# Side-chain replacements in a nanobody against a DUF5675 protein

The target is the DUF5675 domain-containing protein from Termititenax aidoneus.

Target sequence: MTHFIYNGLPQPQYKIPTTRGKFKVFRDDGTLDFMVEAISGGAGKGALPSGEYIARGFYDTDDPAMSRYGIGFFIRLEPQFETDRTDLLIHLDGGKLGGLGCICLLPQDAPTNIDEVNRTMDRLGNIMVASLDGVRLTVA

Starting nanobody, numbered sequentially: QVQLQESGGGLVQAGGSLRLSCAVSGIAVSDYRLYWYRQAPGKQRELVAIILSLGRPYYADSAKGRFTISRDNTKNTVYLQMDNLKPEDTAVYYCNADNPEDEYWGQGTQVTVSS

The predicted pose of the binder on its target:
Amino acid sequence: MTHFIYNGLPQPQYKIPTTRGKFKVFRDDGTLDFMVEAISGGAGKGALPSGEYIARGFYDTDDPAMSRYGIGFFIRLEPQFETDRTDLLIHLDGGKLGGLGCICLLPQDAPTNIDEVNRTMDRLGNIMVASLDGVRLTVA
Amino acid sequence: QVQLQESGGGLVQAGGSLRLSCAVSGIAVSDYRLYWYRQAPGKQRELVAIILSLGRPYYADSAKGRFTISRDNTKNTVYLQMDNLKPEDTAVYYCNADNPEDEYWGQGTQVTVSS
């Protein structure tokens, strides 16, 4: 099964708990498909708690917090554990650091590299459309 | 009331083409993700194509290269152009619209592809 892993390291420069690292996408056979730099926290209730999630849906958006070059998207996250956290997302970083409690994807050189932003959106879009039951995400 | 009304189905020979339409009232198509699903007898309903609210399309593997989803915001209508049809494409085709809050379904239109 396609699955996602986010490995973030603490970022002590932020007042709110924040992590930064790699969002990794693995193919059915367990090989790495691709990875994207990501950050979680920076604002709101902080970084996503460690644990298992189901990533479900694929939505575009023009919200400036989640879009660049008119390209924006989010995926909803369903924690598989009890938490008071709500409205959890994977989304594109729109250039405002610290997307609220989410996994914010930072495609390489995104401020100047529209092709990498498009590629990231299309790779995830094709995966999520093919995975109607959702995709497992492990937040380490 | 929200209504999604499919049309354009029918009988066609293999290799032929059909264009399905889904006329939408009560919501603006530009605010929703729009889908075509299909269901053959005895099978589970499967996704064929989606067009996102800002217009980017994605396709199931079975539809890639043969089917095209599009929409016309001024007519509030979504389309599925189906080319190079195969008997395996025989199914009832459903239009669906959703966002995080709401979901609406059409009643379906039959597509039958003969050998």

Nothing here is measured in a lab: all structures and outcomes are computed predictions.

## Candidate 1

In the binder's CDR2, leucine 54 goes to phenylalanine and tyrosine 58 to leucine. Leu54 lies along the target's Asp60 to Asp62 loop. Tyr58 rests against target Phe58 and helix residues Asp122, Gly125, Asn126 and Val129, hydrogen bonding to Asp122.

Predicted affinity falls sharply relative to the starting design, which remains the baseline. No reliable binding arrangement emerges, so neither replacement can be singled out.

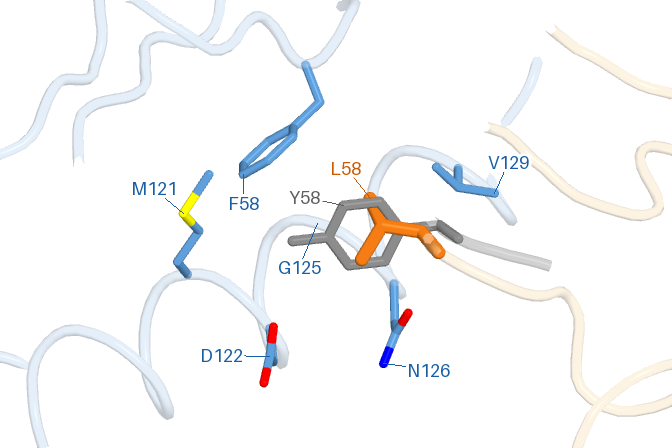
Tyrosine 58 to leucine, with the old side chain gray, the new one orange, and target residues including Phe58, Asp122 and Val129 blue. These views use one predicted model apiece and draw its polar contacts as dashes; only those that persist from model to model count as bonds in the text.

## Candidate 2

The replacements are aspartate 31 to lysine in CDR1, serine 53 to arginine in CDR2 and proline 100 to leucine in CDR3. Asp31 has no consistent contact, Ser53 hydrogen bonds to target Asp60, and Pro100 touches target Tyr59.

After these changes, predicted affinity is higher, and all three enter the baseline. Arg53 keeps the backbone bond to Asp60 and forms a salt bridge with target Asp62. Leu100 reaches target Phe74 and Arg76 as well as Tyr59, while Lys31 finds no steady partner. Charge pairing and broader nonpolar contact may both contribute.

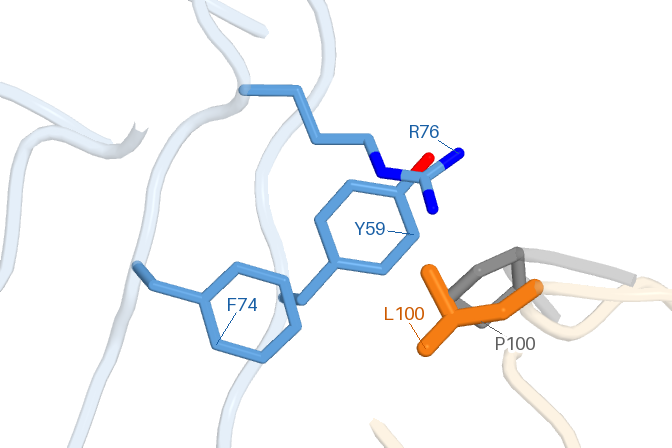
Proline 100 to leucine, with target Tyr59, Phe74 and Arg76.

## Candidate 3

This candidate changes arginine 33 to tyrosine, glycine 55 to tyrosine and leucine 100 to isoleucine. Arg33, in CDR1, hydrogen bonds to the target's Phe58 backbone and touches Tyr59. Gly55, in CDR2, grazes target Asp60, and Leu100 covers target Tyr59, Phe74 and Arg76.

Against the baseline, the combination is predicted to lose heavily on binding and is dropped. The binder cannot be placed with confidence, leaving the cause unresolved.

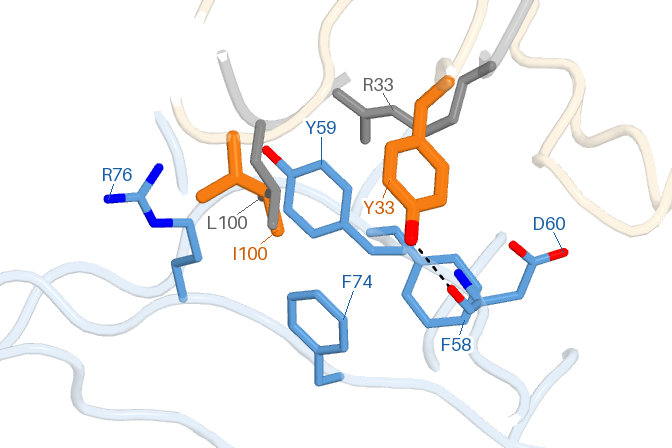
Leucine 100 to isoleucine and arginine 33 to tyrosine, near target Phe58, Tyr59, Phe74 and Arg76.

## Candidate 4

Here the binder takes tyrosine 58 to arginine and leucine 100 to phenylalanine. The old residues meet the target's helix and its Tyr59 patch, respectively.

The modelled interaction suffers badly, and the baseline stands. There is no dependable structure to inspect, though a flexible, charged arginine is plausibly a poor substitute for a packed ring.

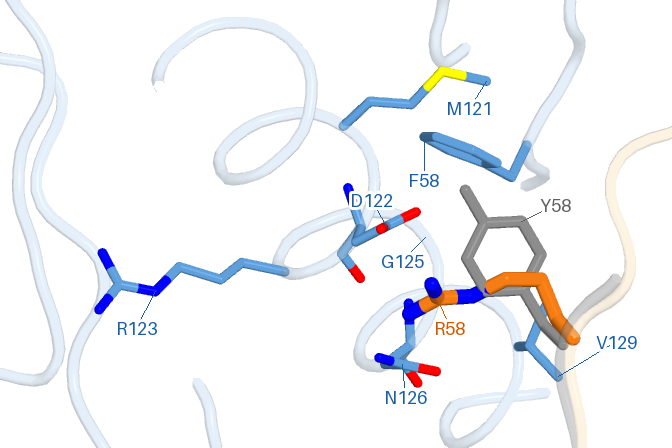
Tyrosine 58 to arginine, overlaid on the earlier design's pose, with target Phe58, Asp122 and Val129.

## Candidate 5

The changes are arginine 56 to leucine, tyrosine 58 to phenylalanine and leucine 100 to histidine. Arg56, in CDR2, hydrogen bonds to target Asn118, leans on Met121 and forms a salt bridge with Asp122. Binder Tyr58 also bonds to Asp122, and Leu100 covers the Tyr59 patch.

The predicted complex is much looser than the baseline's, so nothing is kept. Leu56 retains only Met121, the binder's new Phe58 loses Asp122, and His100 loses target Phe74. Stripping polar bonds from the helix may be costly, but the three effects are entangled.

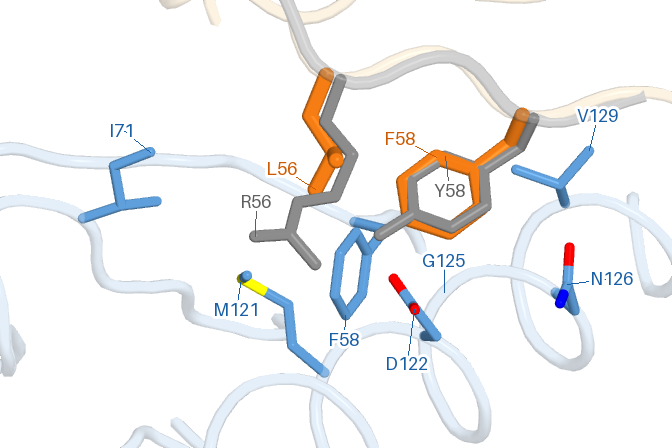
Tyrosine 58 to phenylalanine and arginine 56 to leucine, near target Phe58, Met121 and Asp122.

## Candidate 6

Tyrosine 58 to threonine is paired with leucine 100 to tyrosine, again altering the binder residues that face the target's helix and Tyr59 patch.

Predicted affinity drops far below the baseline, and both are discarded. No convincing pose appears. Threonine may be too short to span the surface that the ring covers.

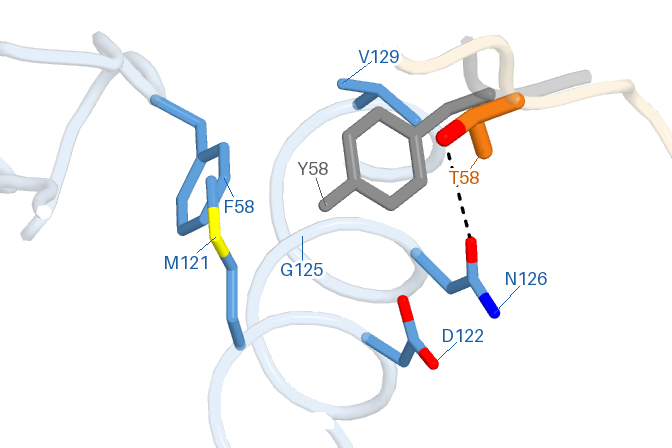
Tyrosine 58 to threonine, with target Phe58, Asp122, Asn126 and Val129.

## Candidate 7

The sole replacement is arginine 33 to glutamine, at the CDR1 position that bonds to the target's Phe58 backbone and touches Tyr59.

Afterward, computed affinity is higher, and Gln33 joins the baseline. It preserves both contacts and adds a hydrogen bond to the target's Asp60 backbone. Elsewhere, framework Leu47 reaches target Leu132, and binder Asp98 bonds to Tyr59. A shorter amide that both donates and accepts hydrogen bonds probably suits this stretch of backbone better than arginine does.

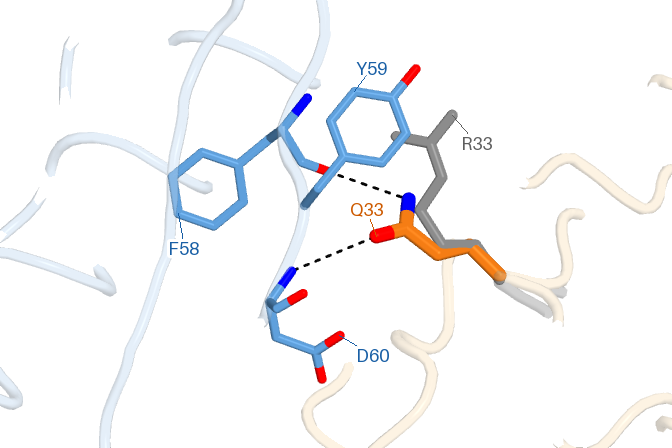
Arginine 33 to glutamine, with target Phe58, Tyr59 and Asp60.

## Candidate 8

Next come isoleucine 50 to lysine in CDR2 and aspartate 98 to glutamate in CDR3. Ile50 touches target Val129, and Asp98 hydrogen bonds to target Tyr59.

The pair is predicted to beat the baseline on binding, and both carry forward. Lys50 still touches Val129 and now bonds to the target's Phe58 backbone, while Glu98 adds packing to its Tyr59 bond. Binder Arg53 gains a salt bridge with Asp60, and Tyr58 shifts its hydrogen bond from target Asp122 to the Met121 backbone. The extra reach of either new side chain could explain the gain.

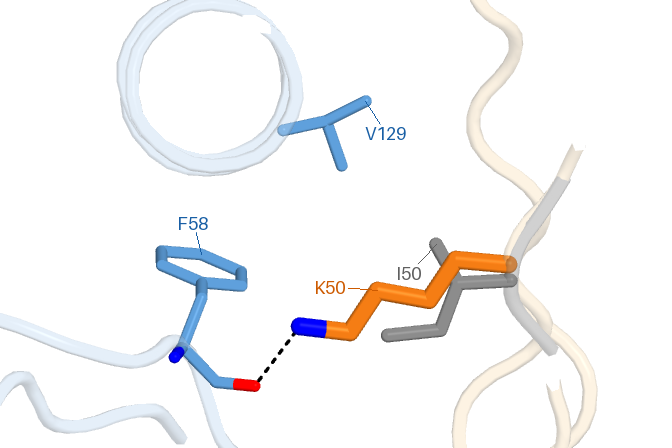
Isoleucine 50 to lysine, with target Phe58 and Val129.

## Candidate 9

Leucine 54 goes to arginine. This binder leucine lies against target Asp60 and bonds to it through its own backbone.

The predicted interaction is essentially unaffected, so leucine stays. Arg54 keeps the backbone bond, and both it and binder Arg53 form salt bridges with target Asp62. These bring no evident benefit, perhaps because pairing charges costs them favorable contact with water.

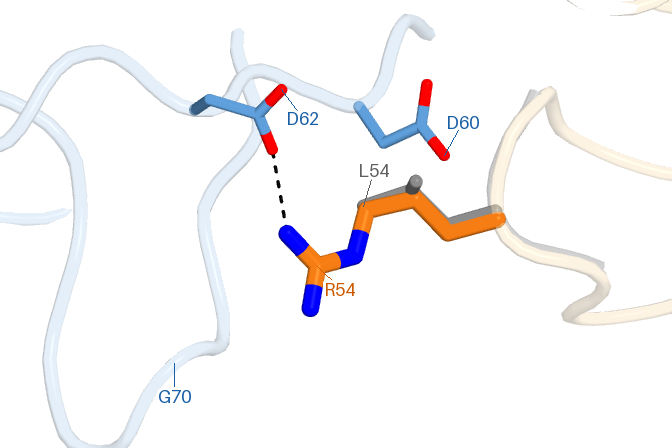
Leucine 54 to arginine, with target Asp60, Asp62 and Gly70.

## Candidate 10

This one combines leucine 54 to serine with tyrosine 58 to arginine. Leu54 contacts target Asp60, while Tyr58 lies against target Phe58 and the helix.

The complex is expected to be far looser, and the baseline is retained. The binder's placement is uncertain, but the result echoes candidate 4, casting suspicion on the shared arginine.

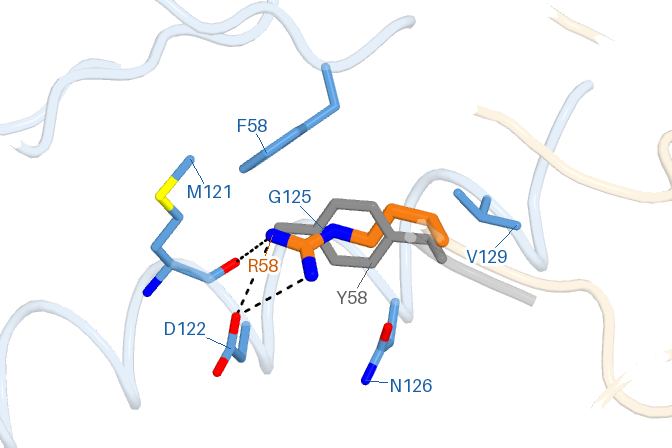
Tyrosine 58 to arginine, near target Phe58, Met121 and Val129.

## Candidate 11

Alanine 28 goes to threonine, at a CDR1 position with no lasting target contact.

Predicted affinity stays about level, and the baseline keeps alanine. Thr28 does not engage the target either, which likely explains the indifference.

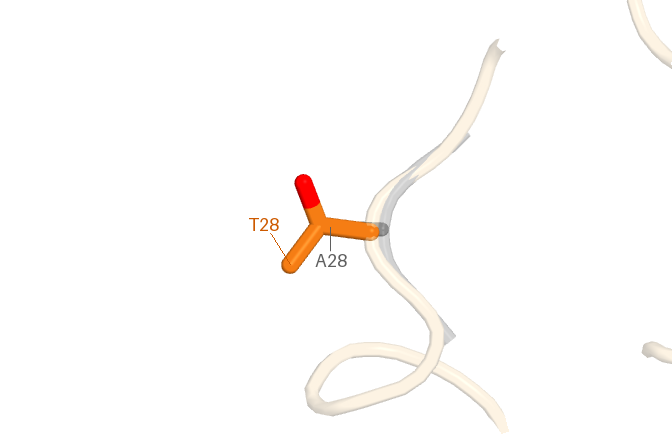
Alanine 28 to threonine, with no target residue near enough to draw.

## Candidate 12

The binder changes lysine 50 to proline and glutamate 98 to aspartate. Lys50 contacts the target's Phe58 backbone and Val129, and Glu98 engages target Tyr59.

With these replacements, modelled affinity is much lower, and neither is adopted. Pro50 touches Val129 but cannot donate a hydrogen bond, and Asp98 only brushes Tyr59. Framework Tyr37 also loses target Leu132, and binder Arg53 loses its Asp60 salt bridge. Lost reach is a plausible cause, and proline may distort the backbone too.

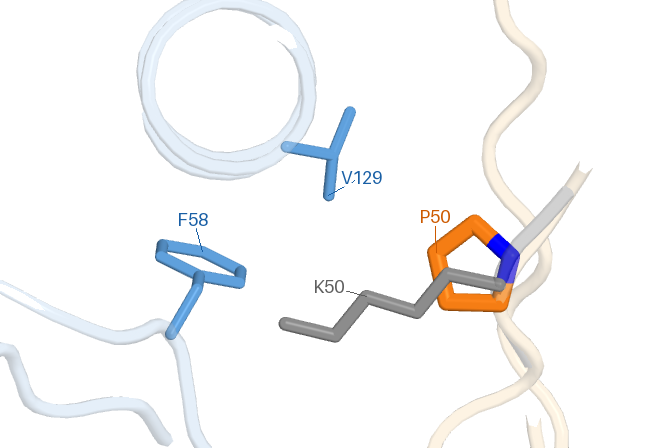
Lysine 50 to proline, with target Phe58 and Val129.

## Candidate 13

The replacements are glutamine 33 to threonine, tyrosine 58 to phenylalanine and, in CDR3, asparagine 99 to histidine. Gln33 and Tyr58 bond to the target backbone at Phe58 and Met121, respectively, while Asn99 skims target Tyr59.

This candidate is predicted to roughly tie on binding, leaving the baseline unchanged. Thr33 and His99 hardly touch Tyr59, and binder Tyr37 loses Leu132, but binder Glu101 gains a salt bridge with target Arg76. The new phenylalanine preserves tyrosine's packing. That suggests the ring matters more than the hydroxyl, although gains and losses could be cancelling.

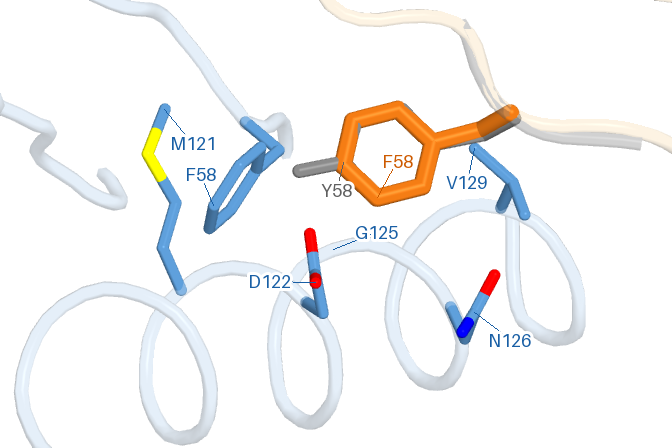
Tyrosine 58 to phenylalanine, near target Phe58, Met121, Gly125 and Val129.

## Candidate 14

Within CDR2, leucine 52 goes to asparagine, arginine 53 to isoleucine and tyrosine 58 to asparagine. Leu52 touches target Phe58 and Asp60, Arg53 pairs with Asp60, and Tyr58 covers the helix.

The computed interaction suffers severely, and the set is rejected. No trustworthy pose results. Removing two binder side chains that pack against target Phe58 may be responsible, as may losing the charge.

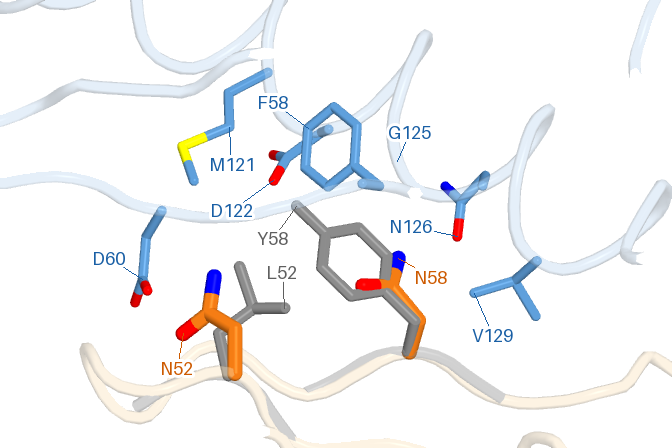
Tyrosine 58 and leucine 52 to asparagine, overlaid on the earlier design's pose, with target Phe58, Asp60 and Val129.

## Candidate 15

This candidate has leucine 52 to isoleucine, leucine 54 to methionine and leucine 100 to glutamine. On the target, Leu52 touches Phe58 and Asp60, Leu54 touches Asp60, and Leu100 covers the Tyr59 patch.

The predicted complex is much looser than the baseline's, so the leucines stay. Ile52 loses target Phe58, and binder Tyr58 loses its Met121 bond. Met54 reaches target Met121 and Gln100 hydrogen bonds to target Arg76, but these additions apparently cannot compensate. Altered shape at 52 or polarity at 100 could be the problem.

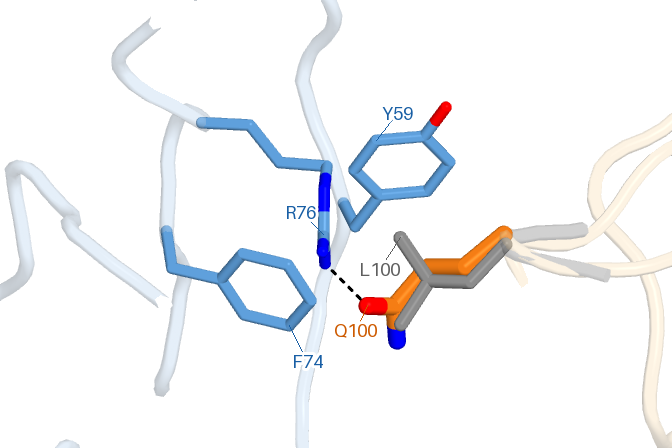
Leucine 100 to glutamine, with target Tyr59, Phe74 and Arg76.

## Candidate 16

Tyrosine 58 to threonine now comes alone. The binder's tyrosine spans target Phe58, Asp122, Gly125, Asn126 and Val129 and bonds to the Met121 backbone.

Predicted affinity falls steeply against the baseline, and tyrosine stays. Thr58 reaches only Asn126 and Val129, and binder Tyr37 loses target Leu132. This isolates position 58 and supports the inference that its broad ring anchors the interface.

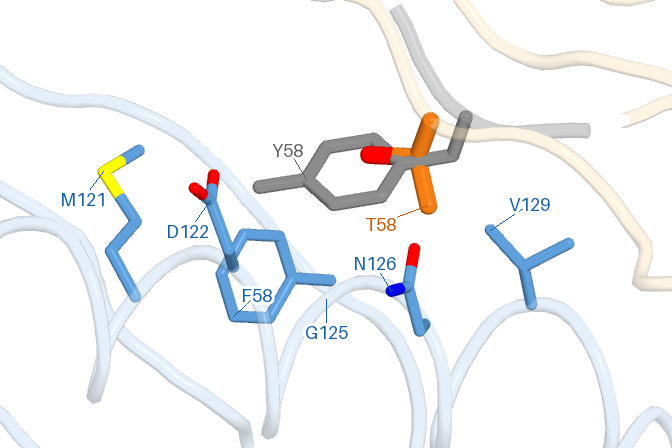
Tyrosine 58 to threonine, near target Phe58, Met121, Asn126 and Val129.

## What the target wants from a binder

The best design is candidate 8, predicted to bind far better than the start, with a confidently modelled interface. Its new residues are Lys31, Gln33, Lys50, Arg53, Glu98 and Leu100.

Final sequence: QVQLQESGGGLVQAGGSLRLSCAVSGIAVSKYQLYWYRQAPGKQRELVAKILRLGRPYYADSAKGRFTISRDNTKNTVYLQMDNLKPEDTAVYYCNAENLEDEYWGQGTQVTVSS

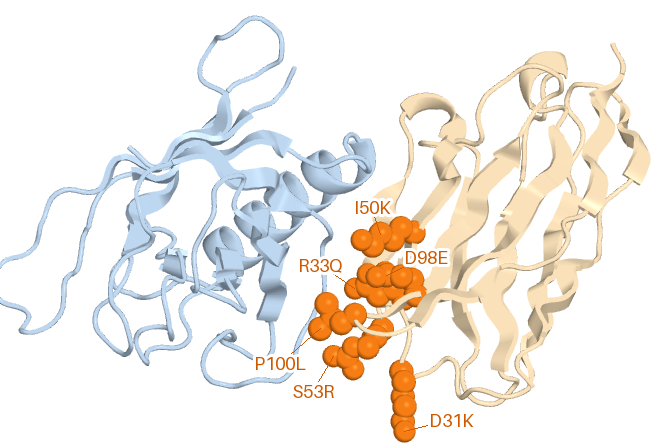
The whole final complex, with the target pale blue, the binder pale orange and side chains that differ from the start as orange spheres.

At the target's helix, the predictions favor an aromatic ring at binder position 58, with Arg56 alongside to engage Asn118 and Asp122. Framework Tyr37 and Leu47 add nonpolar contact at target Leu132.

Along the target's Phe58 to Asp60 loop, they favor side chains able to reach hydrogen bond partners: glutamine at 33, lysine at 50 and glutamate at 98. Binder Leu52 supplies packing, Arg53 complements the acidic loop, and Leu100 covers target Tyr59, Phe74 and Arg76. Only glutamine's benefit is isolated from other replacements.

The predictions argue against nonaromatic residues at binder position 58. Proline at 50 and departures from leucine at 52 or 100 also look risky, though they appear only in combinations. Extra positive charge at 54 and threonine at the noncontacting position 28 offer no predicted gain.